Interviewer: The target is acyl-[acyl-carrier-protein]--UDP-N-acetylglucosamine O-acyltransferase from Verrucomicrobiota: MIETKVHPTAIVDPSAKIGASTEIGPFSIVGSQVTIGDKTIVQSHVVIEGEVEIGTGNFIGHGAVIGAPPQDVSFSPERKTKVEIGNHNIIREYCTIHRGTAEASATKLVIRTF

The starting nanobody, numbered sequentially: QVQLQESGGGLVQAGGSLRLSCAVSGSGIFIRETDWYRQAPGKQRELVASLGAFGATDYADSVKGRFTITRDNAKNTVYLQMNSLKPEDTAVYYCHAIILELEEEAIEDDYWGQGTQVTVSS

Predicted structure:
């Protein structure tokens, strides 16, 4: 079994926290305030920026952008907003999940229960 | 249904070459890792080679420099190129994969093929 792998072309900030058996694909960028749990797959050309917490066993498709500032023109970069993603989620190719616009707000994605 | 199908085994003389194939079938999947294991008669199954999702490889010491694991992403097929074969390489070779099924949620599981016989005559 291959352990945690960061592709040589990926740029992962030294302050990011990356769990065991998580793989970071080519040309992906992981910012300093990002935490990723175990067994998550980050495909190629993914950008994870801002304060982002990602749990265990997620699949993040090619070209996804997670934690970008909201497109609201009233947003200030100094606001502390974040993204929280639970476990076993599928984030499709080129999907965008922005941070919230209000101070201390969070964008949350959790496993649905039926 | 995820299924693994090995092919390419057979009888070969020492010093020869074979290429094993492992075709992975199934929709909505992501292959985290593909491995080749082998089991000789009376011995435990042993890891031979591994290939990660983004190209990382690892090999058993006994096959380094002789065996090469590769993938054709278009065909969802992993190959084991076996060169300079020795009688000691005689075994049933098994494809193994760690695969995420991507339906409503990402669910990871192990899958094994049925095995293909490789026999190396002296």
């Amino acid at each position: 079994m291959i352990e945690t792998k960061v592709h040589p072309t990926a740029i992962v900030d030294p302050s990011a926290k990356i769990g065991a058996s998580t793989e970071i694909g080519p040309f992906s960028i992981v910012g300093s305030q990002v935490t990723i749990g175990d067994k998550t797959i980050v495909q190629s050309h993914v950008v994870i920026e801002g304060e982002v917490e990602i749990g265990t066993g997620n699949f993040i498709g090619h070209g996804a952008v997670i934690g970008a500032p909201p497109q609201d023109v009233s947003f200030s970069p100094e606001r502390k907003t974040k993204v929280e993603i639970g476990n076993h989620n599928i984030i499709r190719e080129y999907c965008t999940i922005h941070r919230g616009t209000a101070e201390a707000s969070a964008t949350k994605l959790v496993i649905r229960t039926f | 249904q995820v299924q693994l199908q090995e092919s390419g085994g057979g009888l070969v003389q020492a010093g020869g070459s074979l290429r094993l194939s492992c075709a992975v079938s199934g929709s909505g999947i992501f292959i985290r890792e593909t491995d080749w294991y082998r089991q000789a008669p009376g011995k435990q199954r042993e890891l031979v080679a591994s290939l990660g999702a983004f190209g990382a490889t690892d090999y058993a010491d006994s096959v380094k420099g002789r065996f090469t694991i590769t993938r054709d992403n278009a065909k969802n097929t992993v190959y084991l190129q076996m060169n300079s074969l020795k009688p000691e390489d005689t075994a049933v070779y098994y494809c193994h994969a760690i695969i995420l099924e991507l339906e409503e949620e990402a669910i990871e599981d192990d899958y094994w093929g049925q095995g293909t016989q490789v026999t190396v005559s002296s």

Designer: Every structure and binding effect here is computed, not measured.

Interviewer: Any binding penalty from A56V with L102E?

Designer: Yes, a large predicted one. Binder A56 lies against target K5, and CDR3's L102 against target F59 and I90. The variant has no reliable placement. A charge probably suits that greasy patch poorly, but neither swap is isolated.

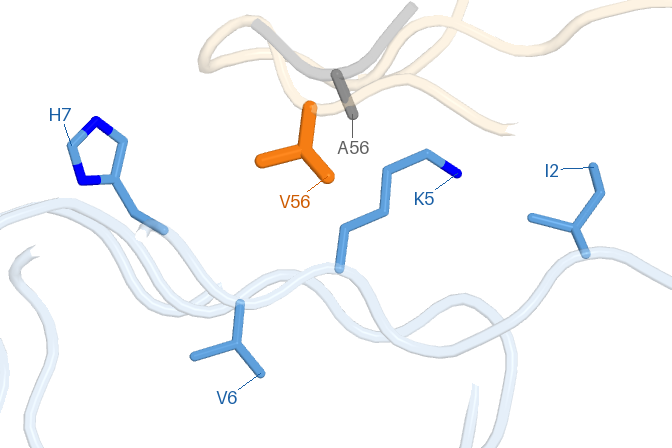
A56V near target I2, K5, V6 and H7, with the old side chain gray, the new orange and the target blue. Throughout, dashed lines are the polar contacts of just the one model drawn; a bond that most other predictions lack is treated as absent in the text.

Interviewer: Gain, loss or no change from F30D with L102Y?

Designer: A large predicted loss, with no clear binding mode. CDR1's F30 covers target I41 and F59, which a short, charged aspartate would struggle to do. Tyrosine may also crowd L102's spot.

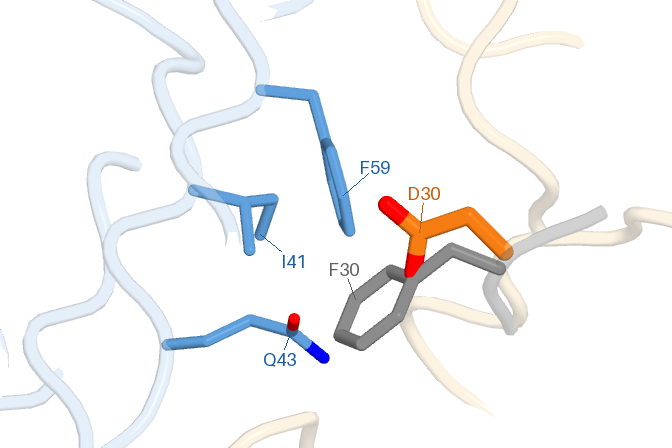
F30D, overlaid on the baseline pose, near target I41, Q43 and F59.

Interviewer: How do F30L and L100I together change binding?

Designer: They erode predicted binding badly, leaving the docking uncertain. Binder F30 and CDR3's L100 both touch target F59. The replacements remain hydrophobic, so shape seems to matter too.

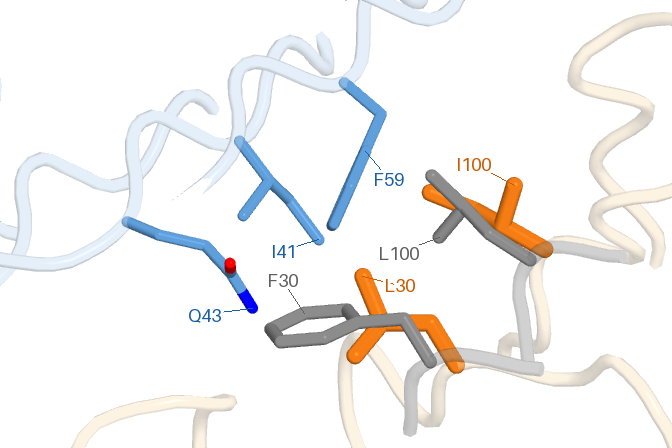
F30L and L100I near target I41, Q43 and F59.

Interviewer: Are F30H and E33Q likely to make the binder stickier?

Designer: Yes, likely stickier, and this becomes the baseline. Binder H30 keeps a ring against target I41 and F59 while adding a hydrogen bond to E23, a plausible benefit. CDR1's Q33 still touches target I2 but loses the hydrogen bond to its backbone. Binder A53 now reaches target K5 and E23, while binder R32 trades target K39 for I2. The swaps share the credit.

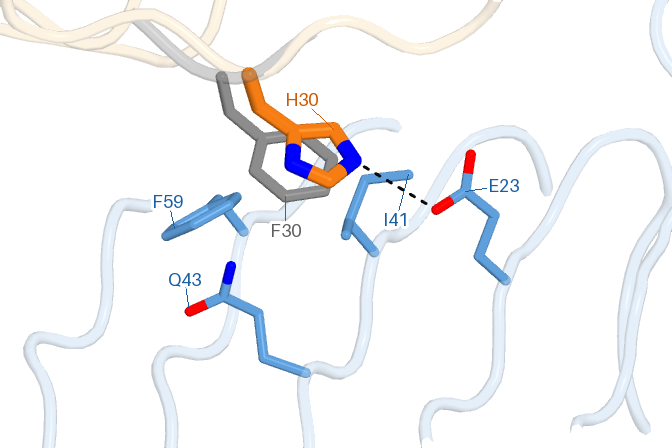
F30H near target E23, I41, Q43 and F59.

Interviewer: My colleague thinks E104G binds more poorly than the baseline. True?

Designer: Yes, far more poorly in the prediction, which finds no dependable pose. CDR3's E104 only grazes target I90 and I111, so contacts don't explain this.

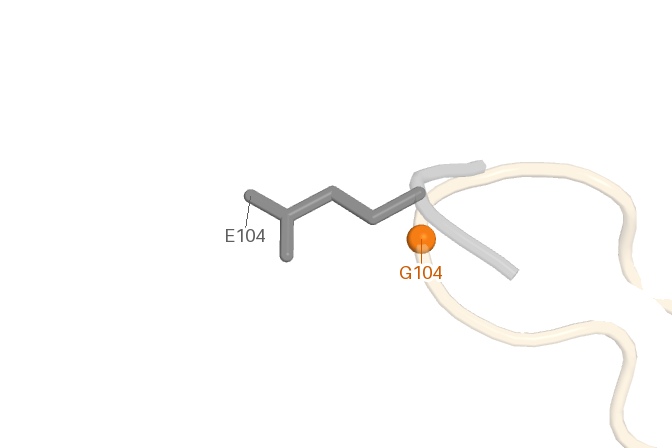
E104G, with no target residue close enough to draw.

Interviewer: Does R32Y with I98V carry a penalty?

Designer: A heavy predicted one, with no settled arrangement. CDR1's R32 forms a salt bridge with target E23, hydrogen-bonds to S21's backbone and touches I2 and I41. Tyrosine cannot supply that charge, though the trimming of CDR3's I98, against target I2, could also contribute.

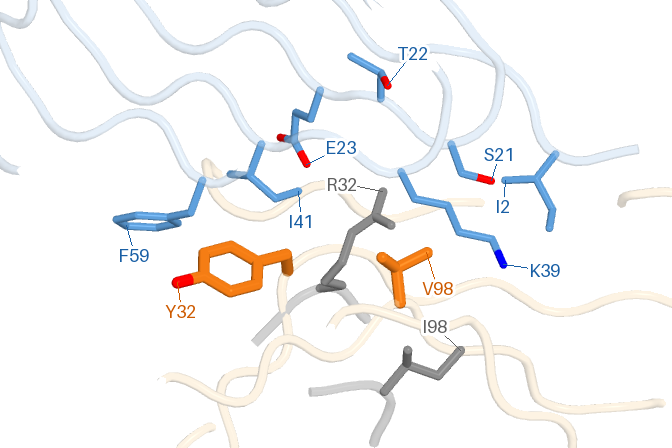
R32Y and I98V near target I2, S21, E23 and I41.

Interviewer: Gain, loss or no change from H30Y with A53W?

Designer: A large predicted loss. Binder Y30 keeps histidine's contacts, and CDR2's W53 adds target V6, H7 and a hydrogen bond to E23. But neighboring binder F54 loses target K5 and I24 while gaining P26. Tryptophan's bulk may displace it, so extra contacts need not mean a better fit.

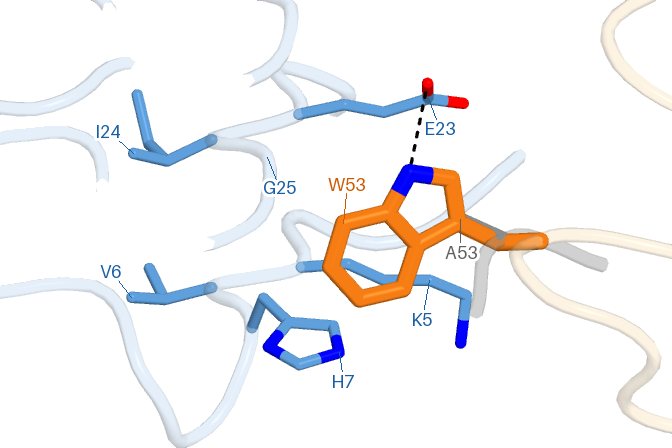
A53W near target K5, V6, H7 and E23.

Interviewer: What does L100F do to binding?

Designer: It sharply erodes predicted binding, and the binder cannot be placed with confidence. Its leucine rests against target F59, where a rigid ring is probably too bulky.

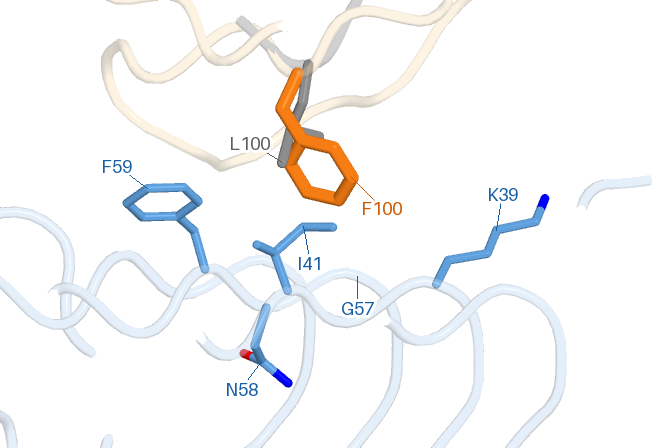
L100F near target K39, I41 and F59.

Interviewer: Is T57A likely to make it stickier?

Designer: No, likely unchanged, so the baseline stays. Neither side chain at this CDR2 position makes lasting contact with the target.

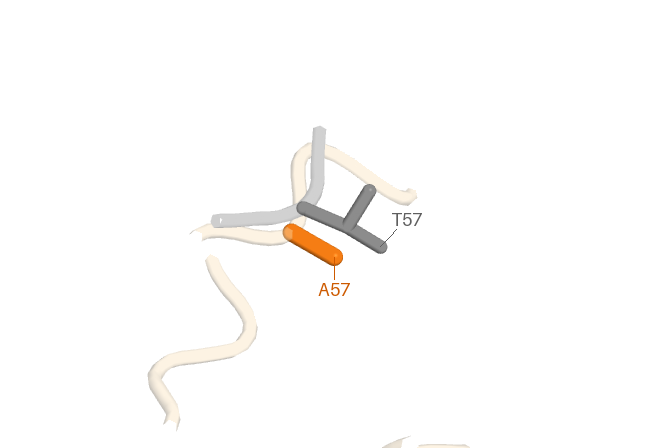
T57A, with no target residue within drawing range.

Interviewer: Is my colleague right that H30F with E105R binds more poorly?

Designer: Yes, by prediction. CDR3's position 105 touches target H88 with either charge. Binder F30 keeps target I41 and F59 but cannot hydrogen-bond to E23, and binder A53 loses target K5 and E23. That fits a benefit from histidine, without clearing E105R.

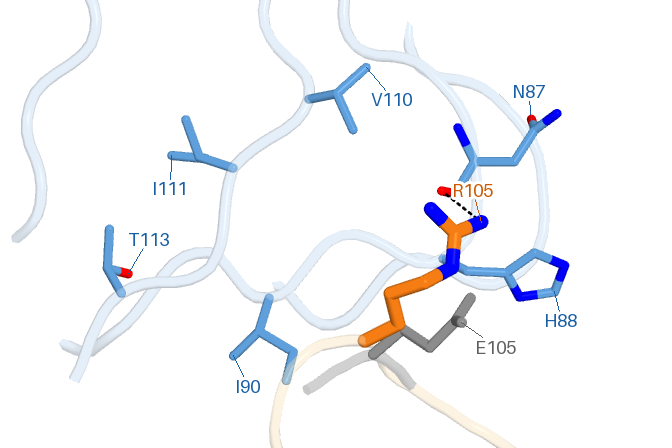
E105R near target H88, I90 and I111.

Interviewer: Any penalty from R32H?

Designer: Yes, a severe predicted one, with no trustworthy pose. Histidine is shorter and mostly neutral, so it probably cannot replace arginine's bonds to target E23 and S21. This lone swap shows that binder position 32 matters in itself.

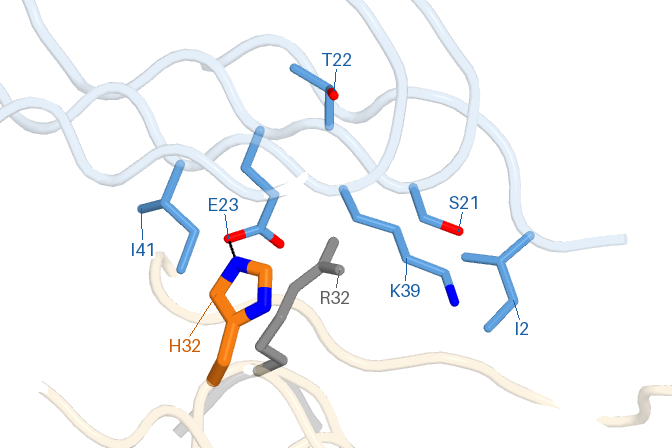
R32H near target I2, S21, E23 and I41.

Interviewer: Gain, loss or no change from E103D?

Designer: No predicted change, and it isn't kept. Both acids merely brush target I90 from CDR3, so shortening the side chain has little to disturb.

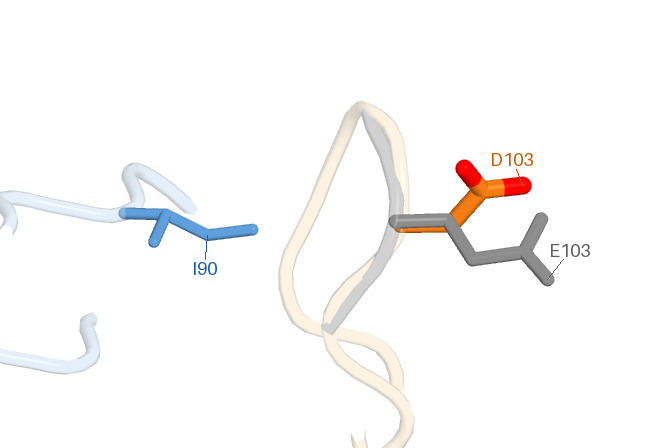
E103D near target I90.

Interviewer: How does L102F affect binding?

Designer: It greatly weakens predicted binding and leaves the placement unresolved. The binder's leucine fits against target F59 and I90, and a ring may be too large there.

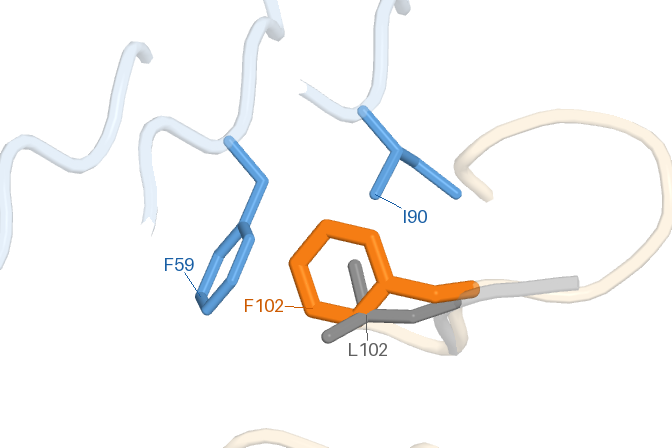
L102F, overlaid on the baseline pose, near target F59 and I90.

Interviewer: Would L102I make it stickier?

Designer: No, likely much less sticky, again without a credible pose. Isoleucine matches leucine's size but branches nearer the backbone. Target F59 and I90 seem to require leucine's particular shape.

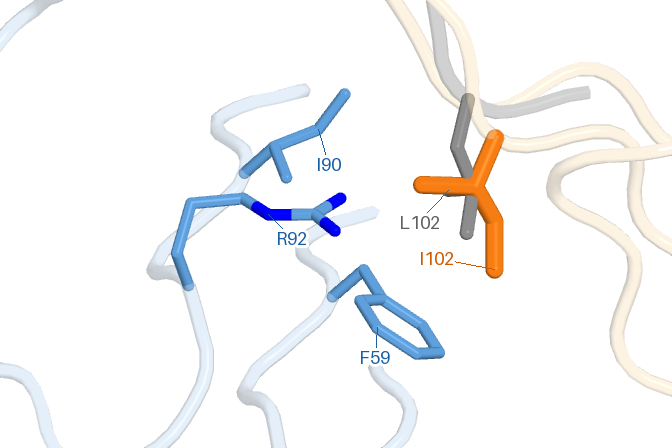
L102I near target F59, I90 and R92.

Interviewer: My colleague expects L100M to bind more poorly. Does it?

Designer: No, it is predicted to bind more strongly and becomes the baseline. Binder M100 keeps target F59 and also reaches I41. A flexible, unbranched chain probably settles where phenylalanine's ring or isoleucine's early branch cannot.

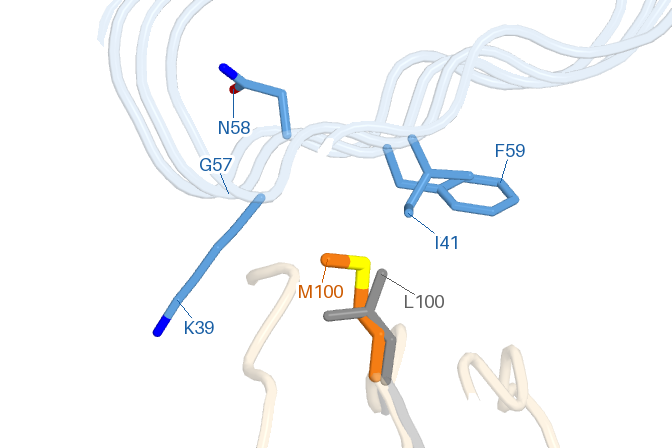
L100M near target K39, I41 and F59.

Interviewer: Any penalty from E104G on this baseline?

Designer: None predicted, and no bonus, so it isn't kept. The binder's glutamate skims target I90 and I111, and glycine just I90. Only L100M separates this from the earlier E104G variant, so the swap's effect appears to depend on its background.

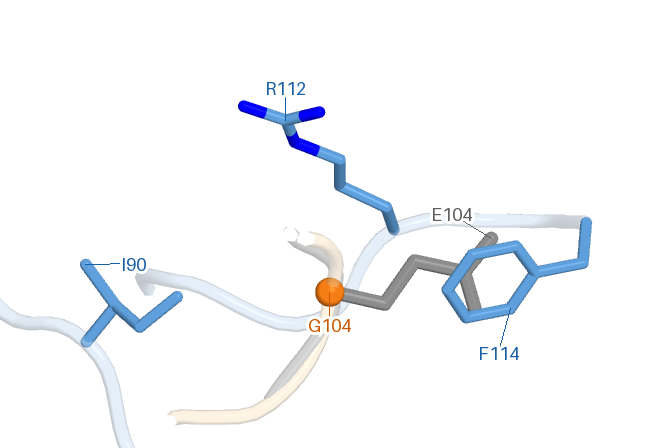
E104G near target I90, R112 and F114.

Interviewer: Gain, loss or no change from G28D with I98V?

Designer: A predicted gain, and both join the baseline. CDR1's G28 has no steady partner, whereas D28 forms a salt bridge with target R92. Binder V98 still touches target I2, and binder R32 adds another hydrogen bond to target S21. The new charge pair is a plausible cause, though it isn't isolated.

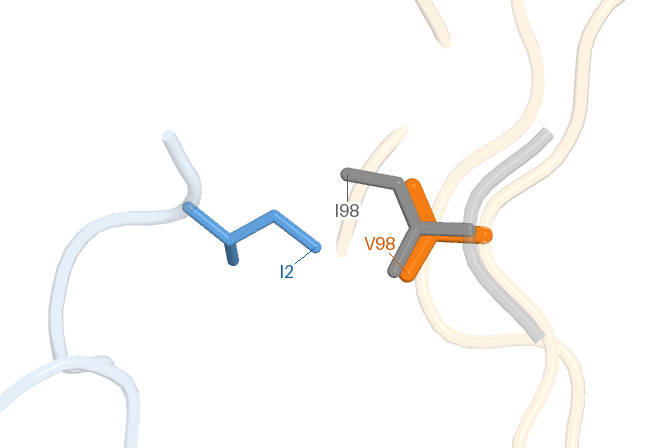
I98V near target I2.

Interviewer: What do R32V and A106L do to binding?

Designer: They erode predicted binding severely, and no convincing complex emerges. Valine cannot make arginine's bonds to target E23 and S21. CDR3's A106 hydrogen-bonds through its backbone to target H88, and leucine might crowd that close approach. Either could be responsible.

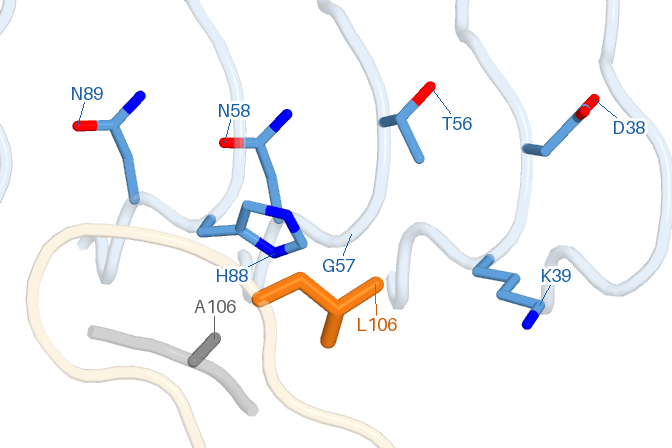
A106L, overlaid on the baseline pose, near target K39, N58, H88 and N89.

Interviewer: Is I107R likely to make it stickier?

Designer: No, likely unchanged, so the baseline stands. This CDR3 position trades a glancing contact with target H88 for one with F114, and seems peripheral.

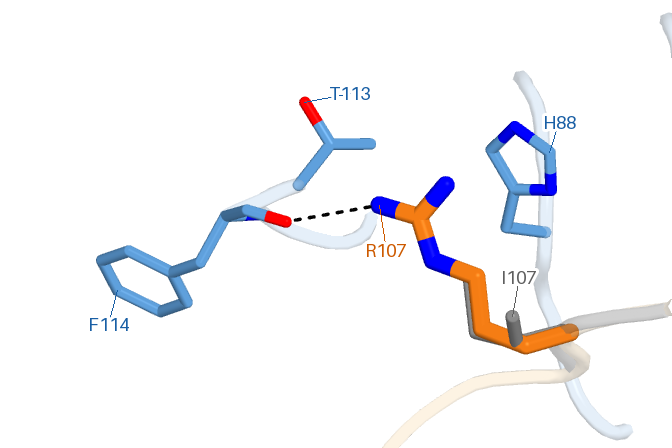
I107R near target H88, T113 and F114.

Interviewer: Which design is best overall?

Designer: The one carrying G28D, F30H, E33Q, I98V and L100M. It has a confidently modeled interface and is predicted to bind far better than the start: QVQLQESGGGLVQAGGSLRLSCAVSGSDIHIRQTDWYRQAPGKQRELVASLGAFGATDYADSVKGRFTITRDNAKNTVYLQMNSLKPEDTAVYYCHAVIMELEEEAIEDDYWGQGTQVTVSS

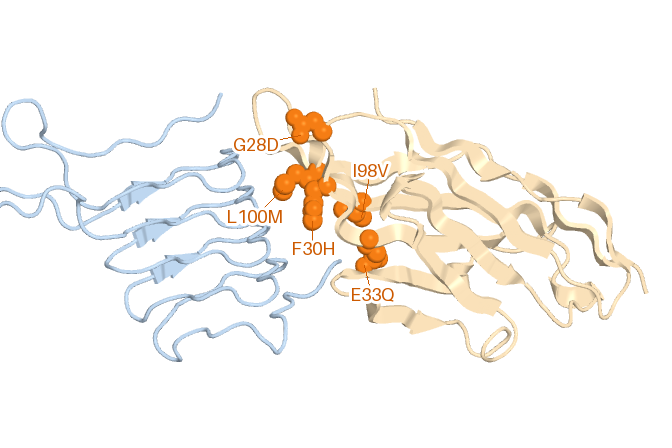
The final complex, with the target pale blue, the binder pale orange and the changed side chains as orange spheres.

Interviewer: What does this target want from a binder?

Designer: The predictions favor a closely fitted cover for its hydrophobic I41, F59 and I90: flexible methionine at binder position 100, leucine at 102 and a histidine ring at 30. Around that, they favor polar partners, with binder H30 and R32 engaging target E23, R32 also holding target S21, and binder D28 pairing with target R92.

The favored design also keeps a small A53 beside F54, whose ring lies along the target's I24 to P26. Its Q33 and V98 meet target I2, and its A106 backbone bonds to target H88.

The predictions argue against replacing binder R32 or L102, putting a ring at 100 and, less certainly, adding bulk at 53 or 106. The swaps at binder positions 57, 103 and 107 offer no predicted benefit, and glycine at 104 is at best neutral.